Q: What is the starting design, and how does it sit on its target, a tail assembly chaperone from Alphaproteobacteria?

Target: MSDLDAFVPPREVVTIGDREIAVEPIRVRQLPAFGRAVAPIIEAINSGQDAAAVALRMSEHVIDLVIAATDVERGFLEDRHPDDLVRLLSVVLRVNSDFFAQRLAPAVAEAMRTVAEVTAGQGSSPTSSGTGTASTKSSA

Starting binder: NSFRNMTQKEKLILQYKIIKVIQVLEEIKEAPESDKEKREELEKKLEELMKELKEFMEKFENN

Computed backbone of the complex, before any changes:
Amino acid sequence: MSDLDAFVPPREVVTIGDREIAVEPIRVRQLPAFGRAVAPIIEAINSGQDAAAVALRMSEHVIDLVIAATDVERGFLEDRHPDDLVRLLSVVLRVNSDFFAQRLAPAVAEAMRTVAEVTAGQGSSPTSSGTGTASTKSSA
Amino acid sequence: NSFRNMTQKEKLILQYKIIKVIQVLEEIKEAPESDKEKREELEKKLEELMKELKEFMEKFENN
């Protein structure tokens, strides 16, 4: 069996209209546009709106989000039925929320720990006046 | 170390909190240095968001 099939990168493919759209976690280049679009959407979801309500009331934000996350053309998305936007929104949110939890948050936590160590003022303590006894017997 | 056992809703909350921090950092970078009141407001907002993010993430670090 192919070993390559056992290690598929985390992504999902969604069929919308006559296209198959691959949804992968965002890259750094996509962060500014992604963040601008996703924040109000998650805000609405956290306040109790479901994905269908978001897709209907915030369709411009959803379209911006999908473009930022997948590079699909705006015109294609504007021609879709609302249920297509709901599906795309759900997949984009899931793929990226998994990515943020599994990869980004641990990196942020490590960075915050490093900052805390610096602000605690605990530097390294090079107390060893180690005798570089140059007894480097480079031969034997 | 790990953020295992998060629900999808918790993952969305985490994503939101990180995004809000990133957005405030961008606003601080764009704020005019001469607008002292705006910069103070943004720095206070950043401090609050970082505290909330840290507290949220600590729920999942075990212990």

A: Every structure and binding outcome here is a prediction from a modelled interface, not a measurement. The design is a 63-residue minibinder that lays two helices against a helical face of the target.

On helix 1, binder Q8 and Q15 hydrogen-bond to target S97, and binder K11 forms a salt bridge with target D98. Binder L12, L14, I18, I19 and I22 meet a nonpolar surface that includes target L31, F34, I42, F100 and A105, while binder Y16 hydrogen-bonds to target E43. On helix 2, binder M50, K54 and M57 gather around target M112.

Each round compares a changed binder with the parent, the best design so far.

Q: How does F3M change binding to the target?

A: It leaves predicted binding about as is, so the parent stays. Binder F3, in the loop before helix 1, rests on target A105 and P106. Methionine only grazes target A101 and A105, which suggests that the ring's closer packing is dispensable here.

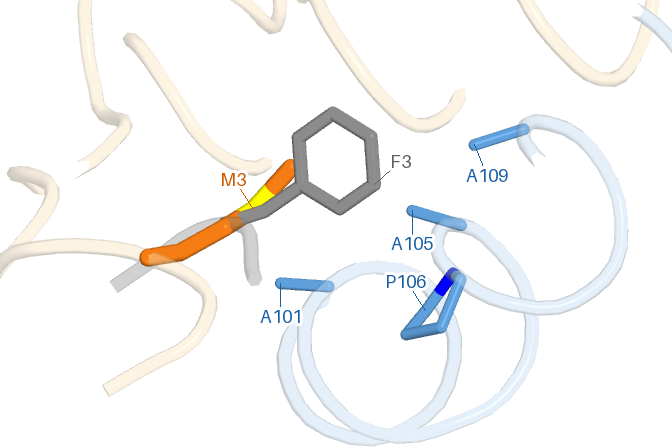
F3M is shown near target A101, A105 and P106, with the old side chain gray, the new one orange and target residues blue. Here and below, any dashes link polar atoms that lie close in one sampled model; the text counts only contacts that most of the models share.

Q: Does binding get worse or better with K11Y/Q15M/E61L?

A: Far worse, by prediction, and the changes are dropped. The variant has no reliable placement on the target. Tyrosine cannot keep binder K11's salt bridge to target D98, and methionine cannot replace binder Q15's hydrogen bond to the target S97 backbone. Binder E61, in a loop, only brushes target A109 in the parent. This round cannot assign the loss to any one change.

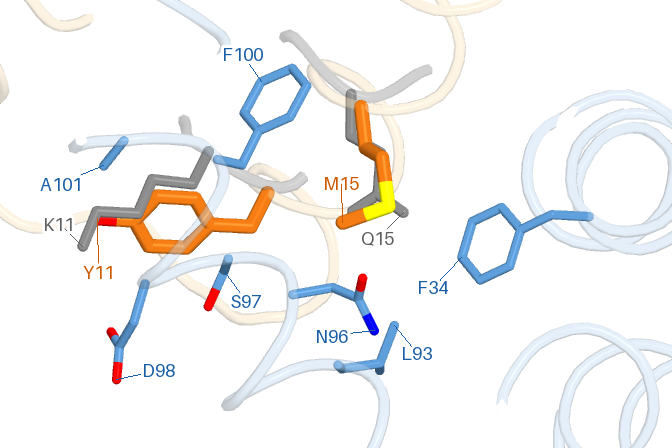
Q15M and K11Y are shown with target F34, S97, D98 and F100.

Q: Would swapping the parent for Q8D/K11R/M57F improve the design?

A: No, it is a large predicted setback, so the parent stays. No dependable pose emerges. Aspartate at binder position 8 shortens the side chain that bonds to target S97 and may repel nearby target D98. Arginine keeps binder K11's charge in a different shape, and phenylalanine puts a rigid ring where binder M57 meets target A109 and M112. Any of these could be responsible.

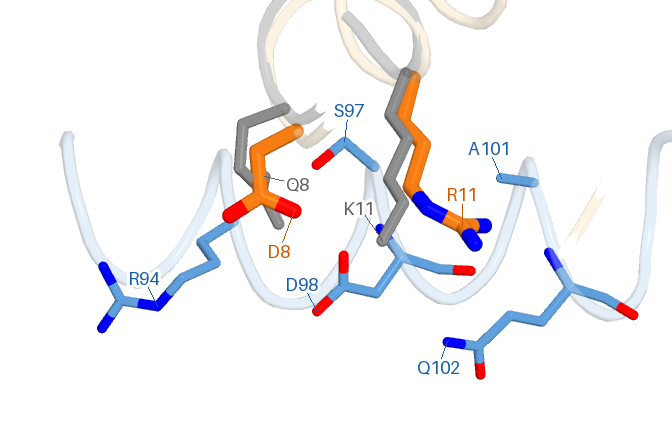
K11R and Q8D are laid onto the parent's pose beside target R94, S97 and D98.

Q: What is the impact of K11P on binding strength?

A: Predicted binding strength falls sharply, and K11 is kept. This lysine lies against target S97 and A101 and pairs with target D98, whereas the proline variant cannot be placed with confidence. Proline removes the charge and a backbone hydrogen-bond donor, so both a lost salt bridge and a distorted helix 1 are plausible causes.

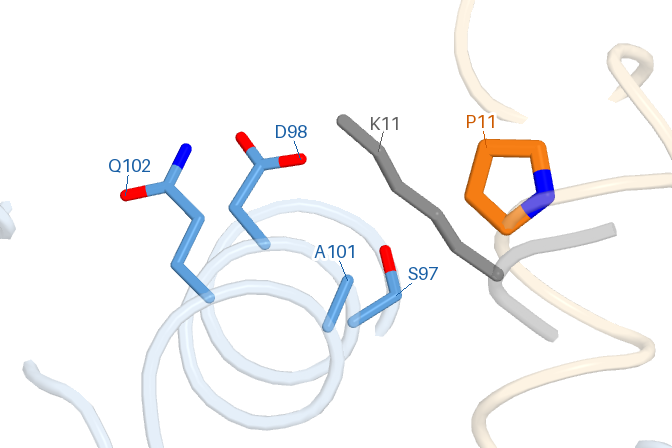
K11P is shown with target S97, D98 and A101.

Q: How does the R4S variant bind compared with the parent?

A: It is predicted to bind more tightly, and it becomes the parent. Neither arginine nor serine at this binder loop position holds a steady contact with the target, so the contacts do not explain the gain.

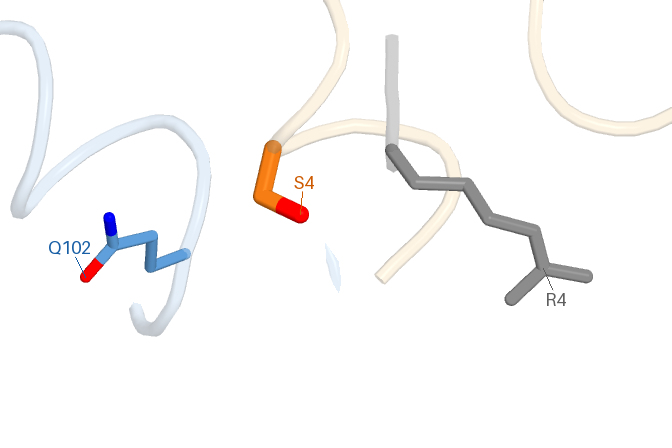
R4S is shown near target Q102.

Q: If we introduce L12K, should we expect the binder to improve?

A: No, expect a steep decline, and L12 stays. On helix 1, this leucine sits against target I42 and L93, both hydrophobic. With lysine there is no trustworthy pose, probably because its charged end would have to shed water beside residues that offer nothing in return.

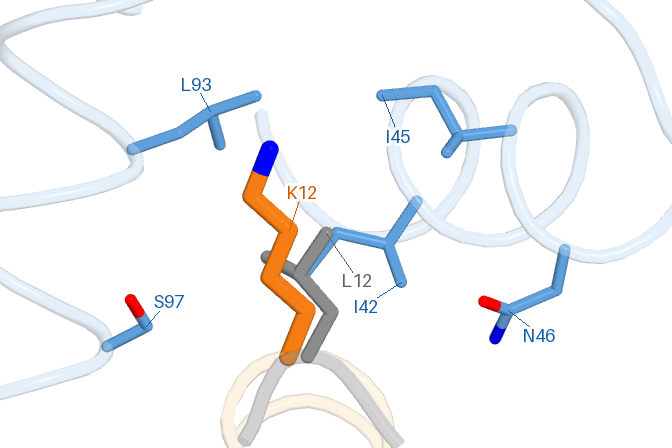
L12K is laid onto the parent's pose near target I42, N46 and L93.

Q: Briefly, what does L14V do to binding?

A: It erodes predicted binding badly and is dropped. Binder L14 reaches from helix 1 to target A101 and A105, while the shorter valine keeps only the first. Binder F3 also loses target A105 and binder M57 loses target A109, although binder M50 gains target V108. Leucine's reach may help seat the binder as a whole.

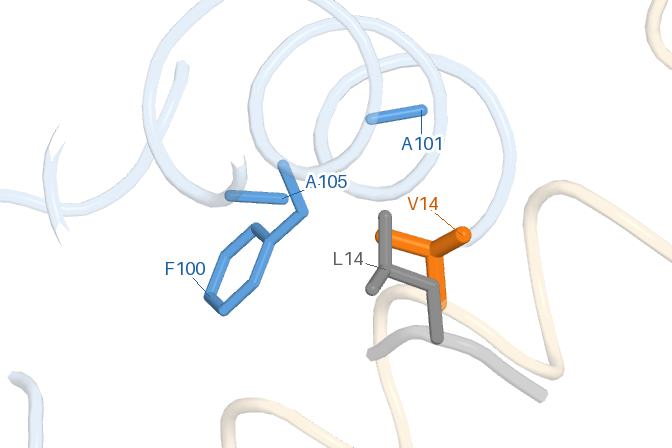
L14V is shown with target F100, A101 and A105.

Q: Is binding worse or better with Q15W?

A: Much worse, the prediction says, so the parent stands. Binder Q15, on helix 1, fits among target I42, N96, S97 and F100. The tryptophan variant finds no convincing pose, which suggests that its rigid double ring is too bulky for that space.

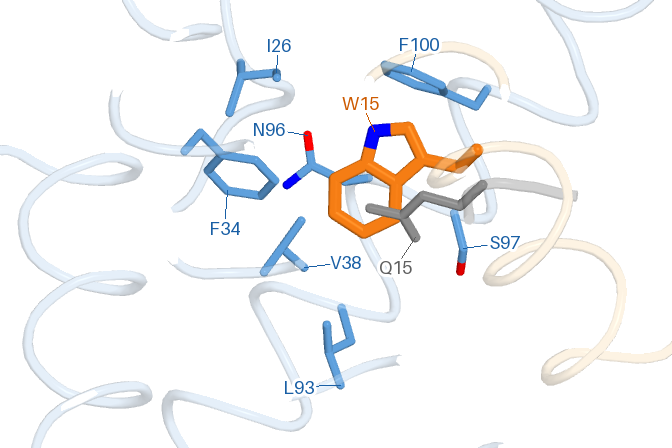
Q15W is shown among target F34, N96, S97 and F100.

Q: Would replacing the parent with Q23L/E26Y/E48K be an improvement?

A: Yes, a predicted improvement, and all three changes carry forward. On helix 1 of the parent, Q23 only skims target G35, R36 and A39, and E26 hardly reaches target P32. Now binder L23 settles against target G35 and R36, and binder Y26 against target P32. Binder position 48, on helix 2, has no steady target contact either way.

Leucine can cover the backbone that glycine leaves exposed, and aromatic rings often stack well on proline. Better packing is therefore a reasonable explanation, but no change is tested alone.

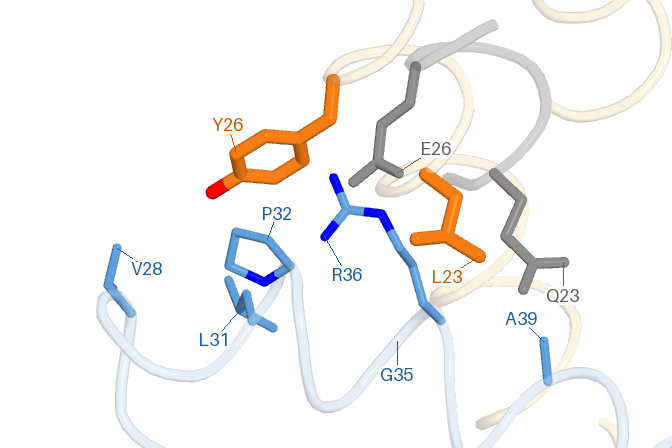
Q23L and E26Y are shown with target L31, P32, G35 and R36.

Q: What effect does L12A have on binding strength?

A: Computed binding strength drops greatly, and leucine is retained. In this parent, binder L12 leans on target I42, while the alanine variant has no reliable pose. Being nonpolar seems insufficient here, since a lone methyl group probably cannot fill the space.

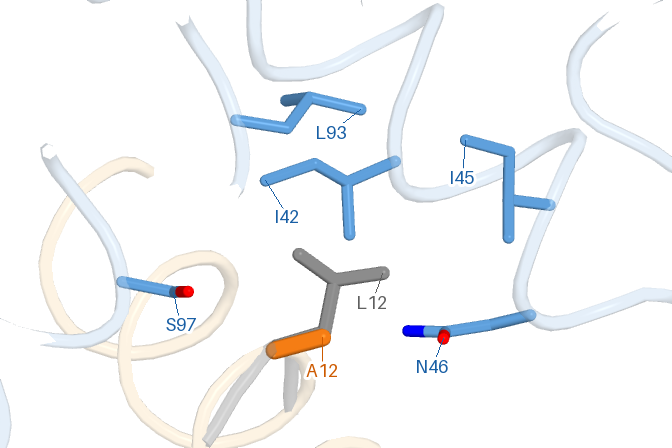
L12A is laid onto the parent's pose near target I42 and L93.

Q: How does Q15T compare with the parent?

A: It is predicted to bind about as well, and the parent stays. Threonine keeps contact with target I42 and F100 but gives up target N96 and S97, including glutamine's hydrogen bond to the target backbone. That bond appears not to be essential.

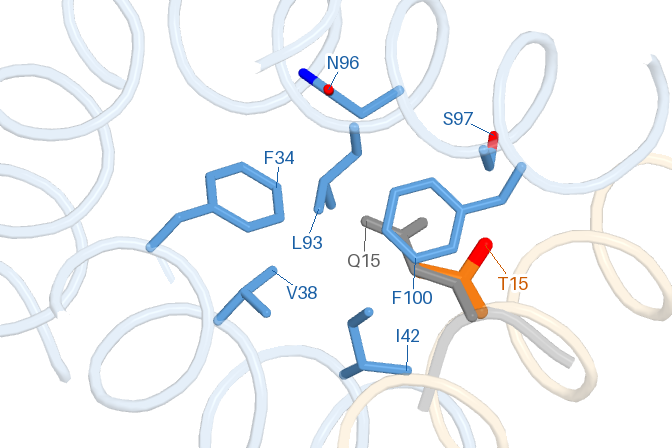
Q15T is shown with target I42, N96, S97 and F100.

Q: Should we expect an improvement from Q15M alone?

A: Yes, improvement is expected, and this variant becomes the parent. Methionine gives up the hydrogen bond and target I42, keeps target N96, S97 and F100, and adds target F34. A flexible nonpolar chain plausibly suits those aromatic neighbours better than an amide does. Elsewhere, binder Y16 gains a hydrogen bond to target E43, while binder L12 loses target I42 and binder L23 loses target R36.

Q15M is also part of the poorly rated K11Y/Q15M/E61L. The parents differ, but the contrast suggests that a combination can hide a useful change.

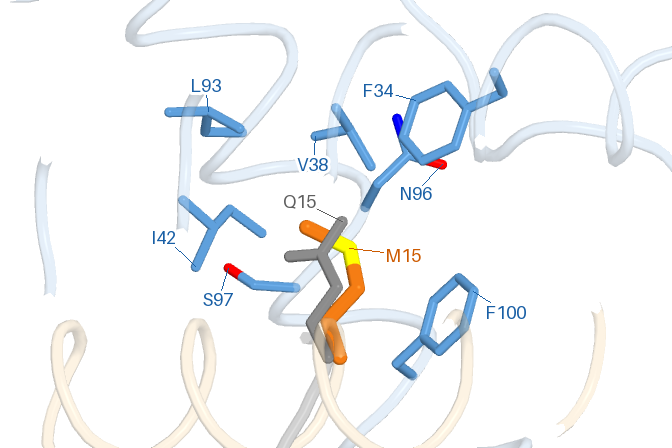
Q15M is shown with target F34, N96, S97 and F100.

Q: How does L12I change binding?

A: It leaves modelled binding much the same and is not adopted. Leucine touches target L93 in this parent. Isoleucine touches target I42 instead, and binder Q8 gains a hydrogen bond to target D98. Set beside lysine and alanine, this suggests that the position needs hydrophobic bulk but allows some freedom of shape.

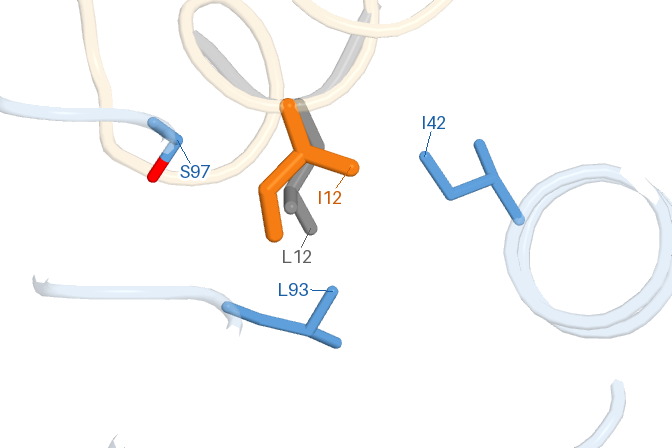
L12I is shown with target I42, L93 and S97.

Q: Does L53T make binding worse or better?

A: Worse, according to the prediction, so L53 stays. This helix 2 leucine only grazes target V108, and threonine has no steady target contact. So faint a contact explains little. Threonine may instead weaken the helix or the binder's own packing.

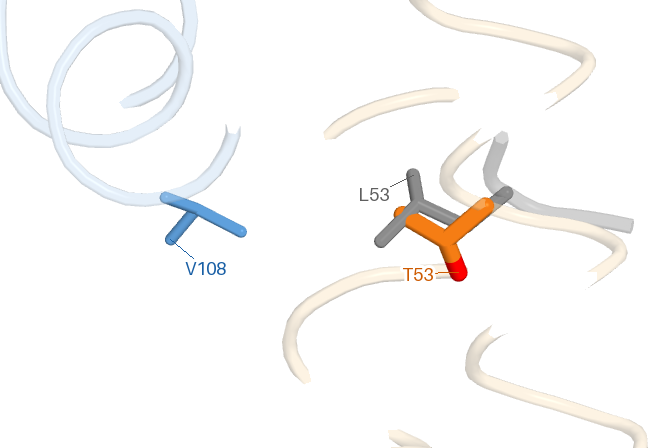
L53T is shown near target V108.

Q: Would trading the parent for I19V improve the design?

A: No, it is a predicted setback and is dropped. Binder I19, on helix 1, nestles against target F34, G35, V38 and F100. Valine, one carbon smaller, loses both phenylalanines, and binder I18 loses target A105. The extra carbon seems to provide the reach to those rings.

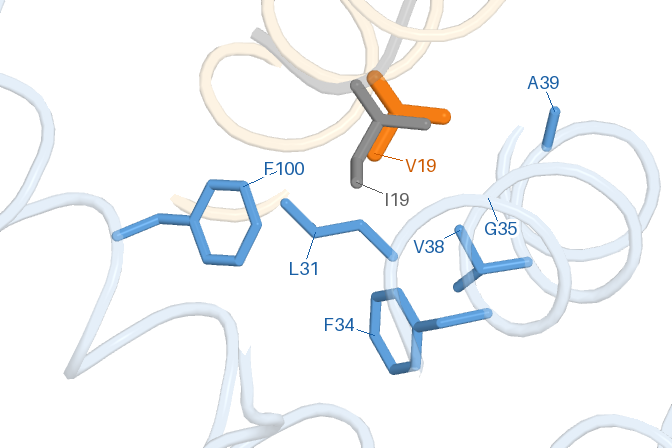
I19V is shown with target F34, G35, V38 and F100.

Q: How does K54M affect binding strength?

A: Predicted binding strength decreases, and K54 remains. Both side chains lie against target M112 from helix 2, so the contacts leave the loss unexplained. Lysine may suit a partly exposed site, with its stem against the target and its charge in water.

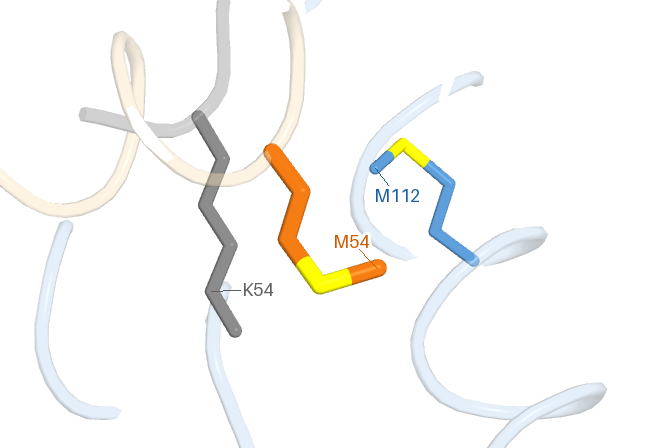
K54M is shown beside target M112.

Q: How does the I19A variant bind relative to the parent?

A: It is predicted to bind far more weakly, and the parent is kept. Alanine loses target F34 and F100 and only brushes target G35 and V38. Binder I18 again loses target A105, though binder L23 picks up target R36. The decline from isoleucine through valine to alanine fits a hydrophobic pocket left increasingly empty.

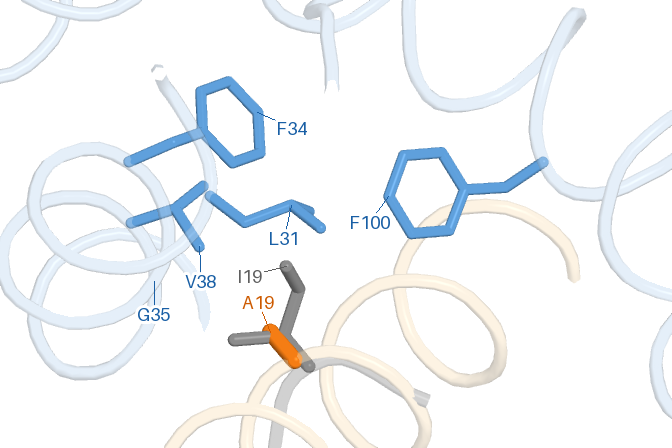
I19A is shown with target F34, G35, V38 and F100.

Q: Which design comes out best overall?

A: The best carries R4S/Q15M/Q23L/E26Y/E48K: NSFSNMTQKEKLILMYKIIKVILVLYEIKEAPESDKEKREELEKKLEKLMKELKEFMEKFENN

It is predicted to bind far better than the start, and its interface is modelled with confidence. Binder M15 and I19 share target F34 and F100, binder L23 covers target G35, and binder Y26 lies on target L31 and P32. Salt bridges join binder K11 to target D98 and binder E61 to target R113.

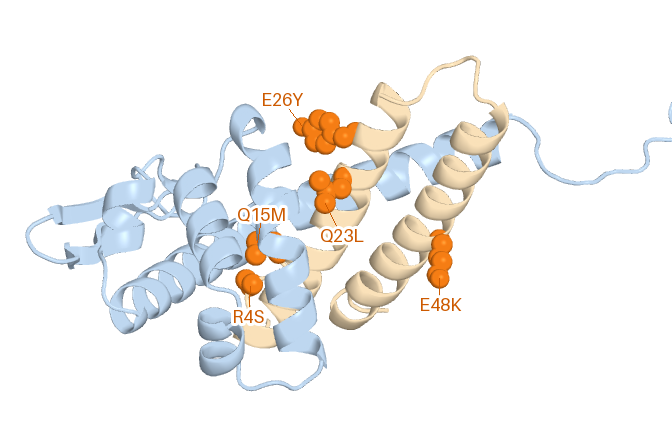
The whole final complex is shown with the target pale blue, the binder pale orange and the side chains that differ from the start as orange spheres.

Q: What does this target want from a binder?

A: The predictions favor a helix with closely fitted hydrophobic side chains. On the binder, that means leucine or isoleucine at 12 for target I42 or L93, leucine at 14 for target A101 and A105, and methionine at 15 with isoleucine at 19 for target F34 and F100. Binder L23 and Y26 extend that surface, though they are favored only as a set with K48.

They also favor keeping binder K11 opposite target D98 and retaining L53 and K54 on helix 2. Serine is preferred to arginine at binder position 4, for no reason the contacts reveal.

The binder changes they disfavor are smaller side chains at 12, 14 or 19, lysine at 12, tryptophan at 15, proline at 11, threonine at 53 and methionine at 54. Added hydrophobicity appears to help only where its size and shape match the target.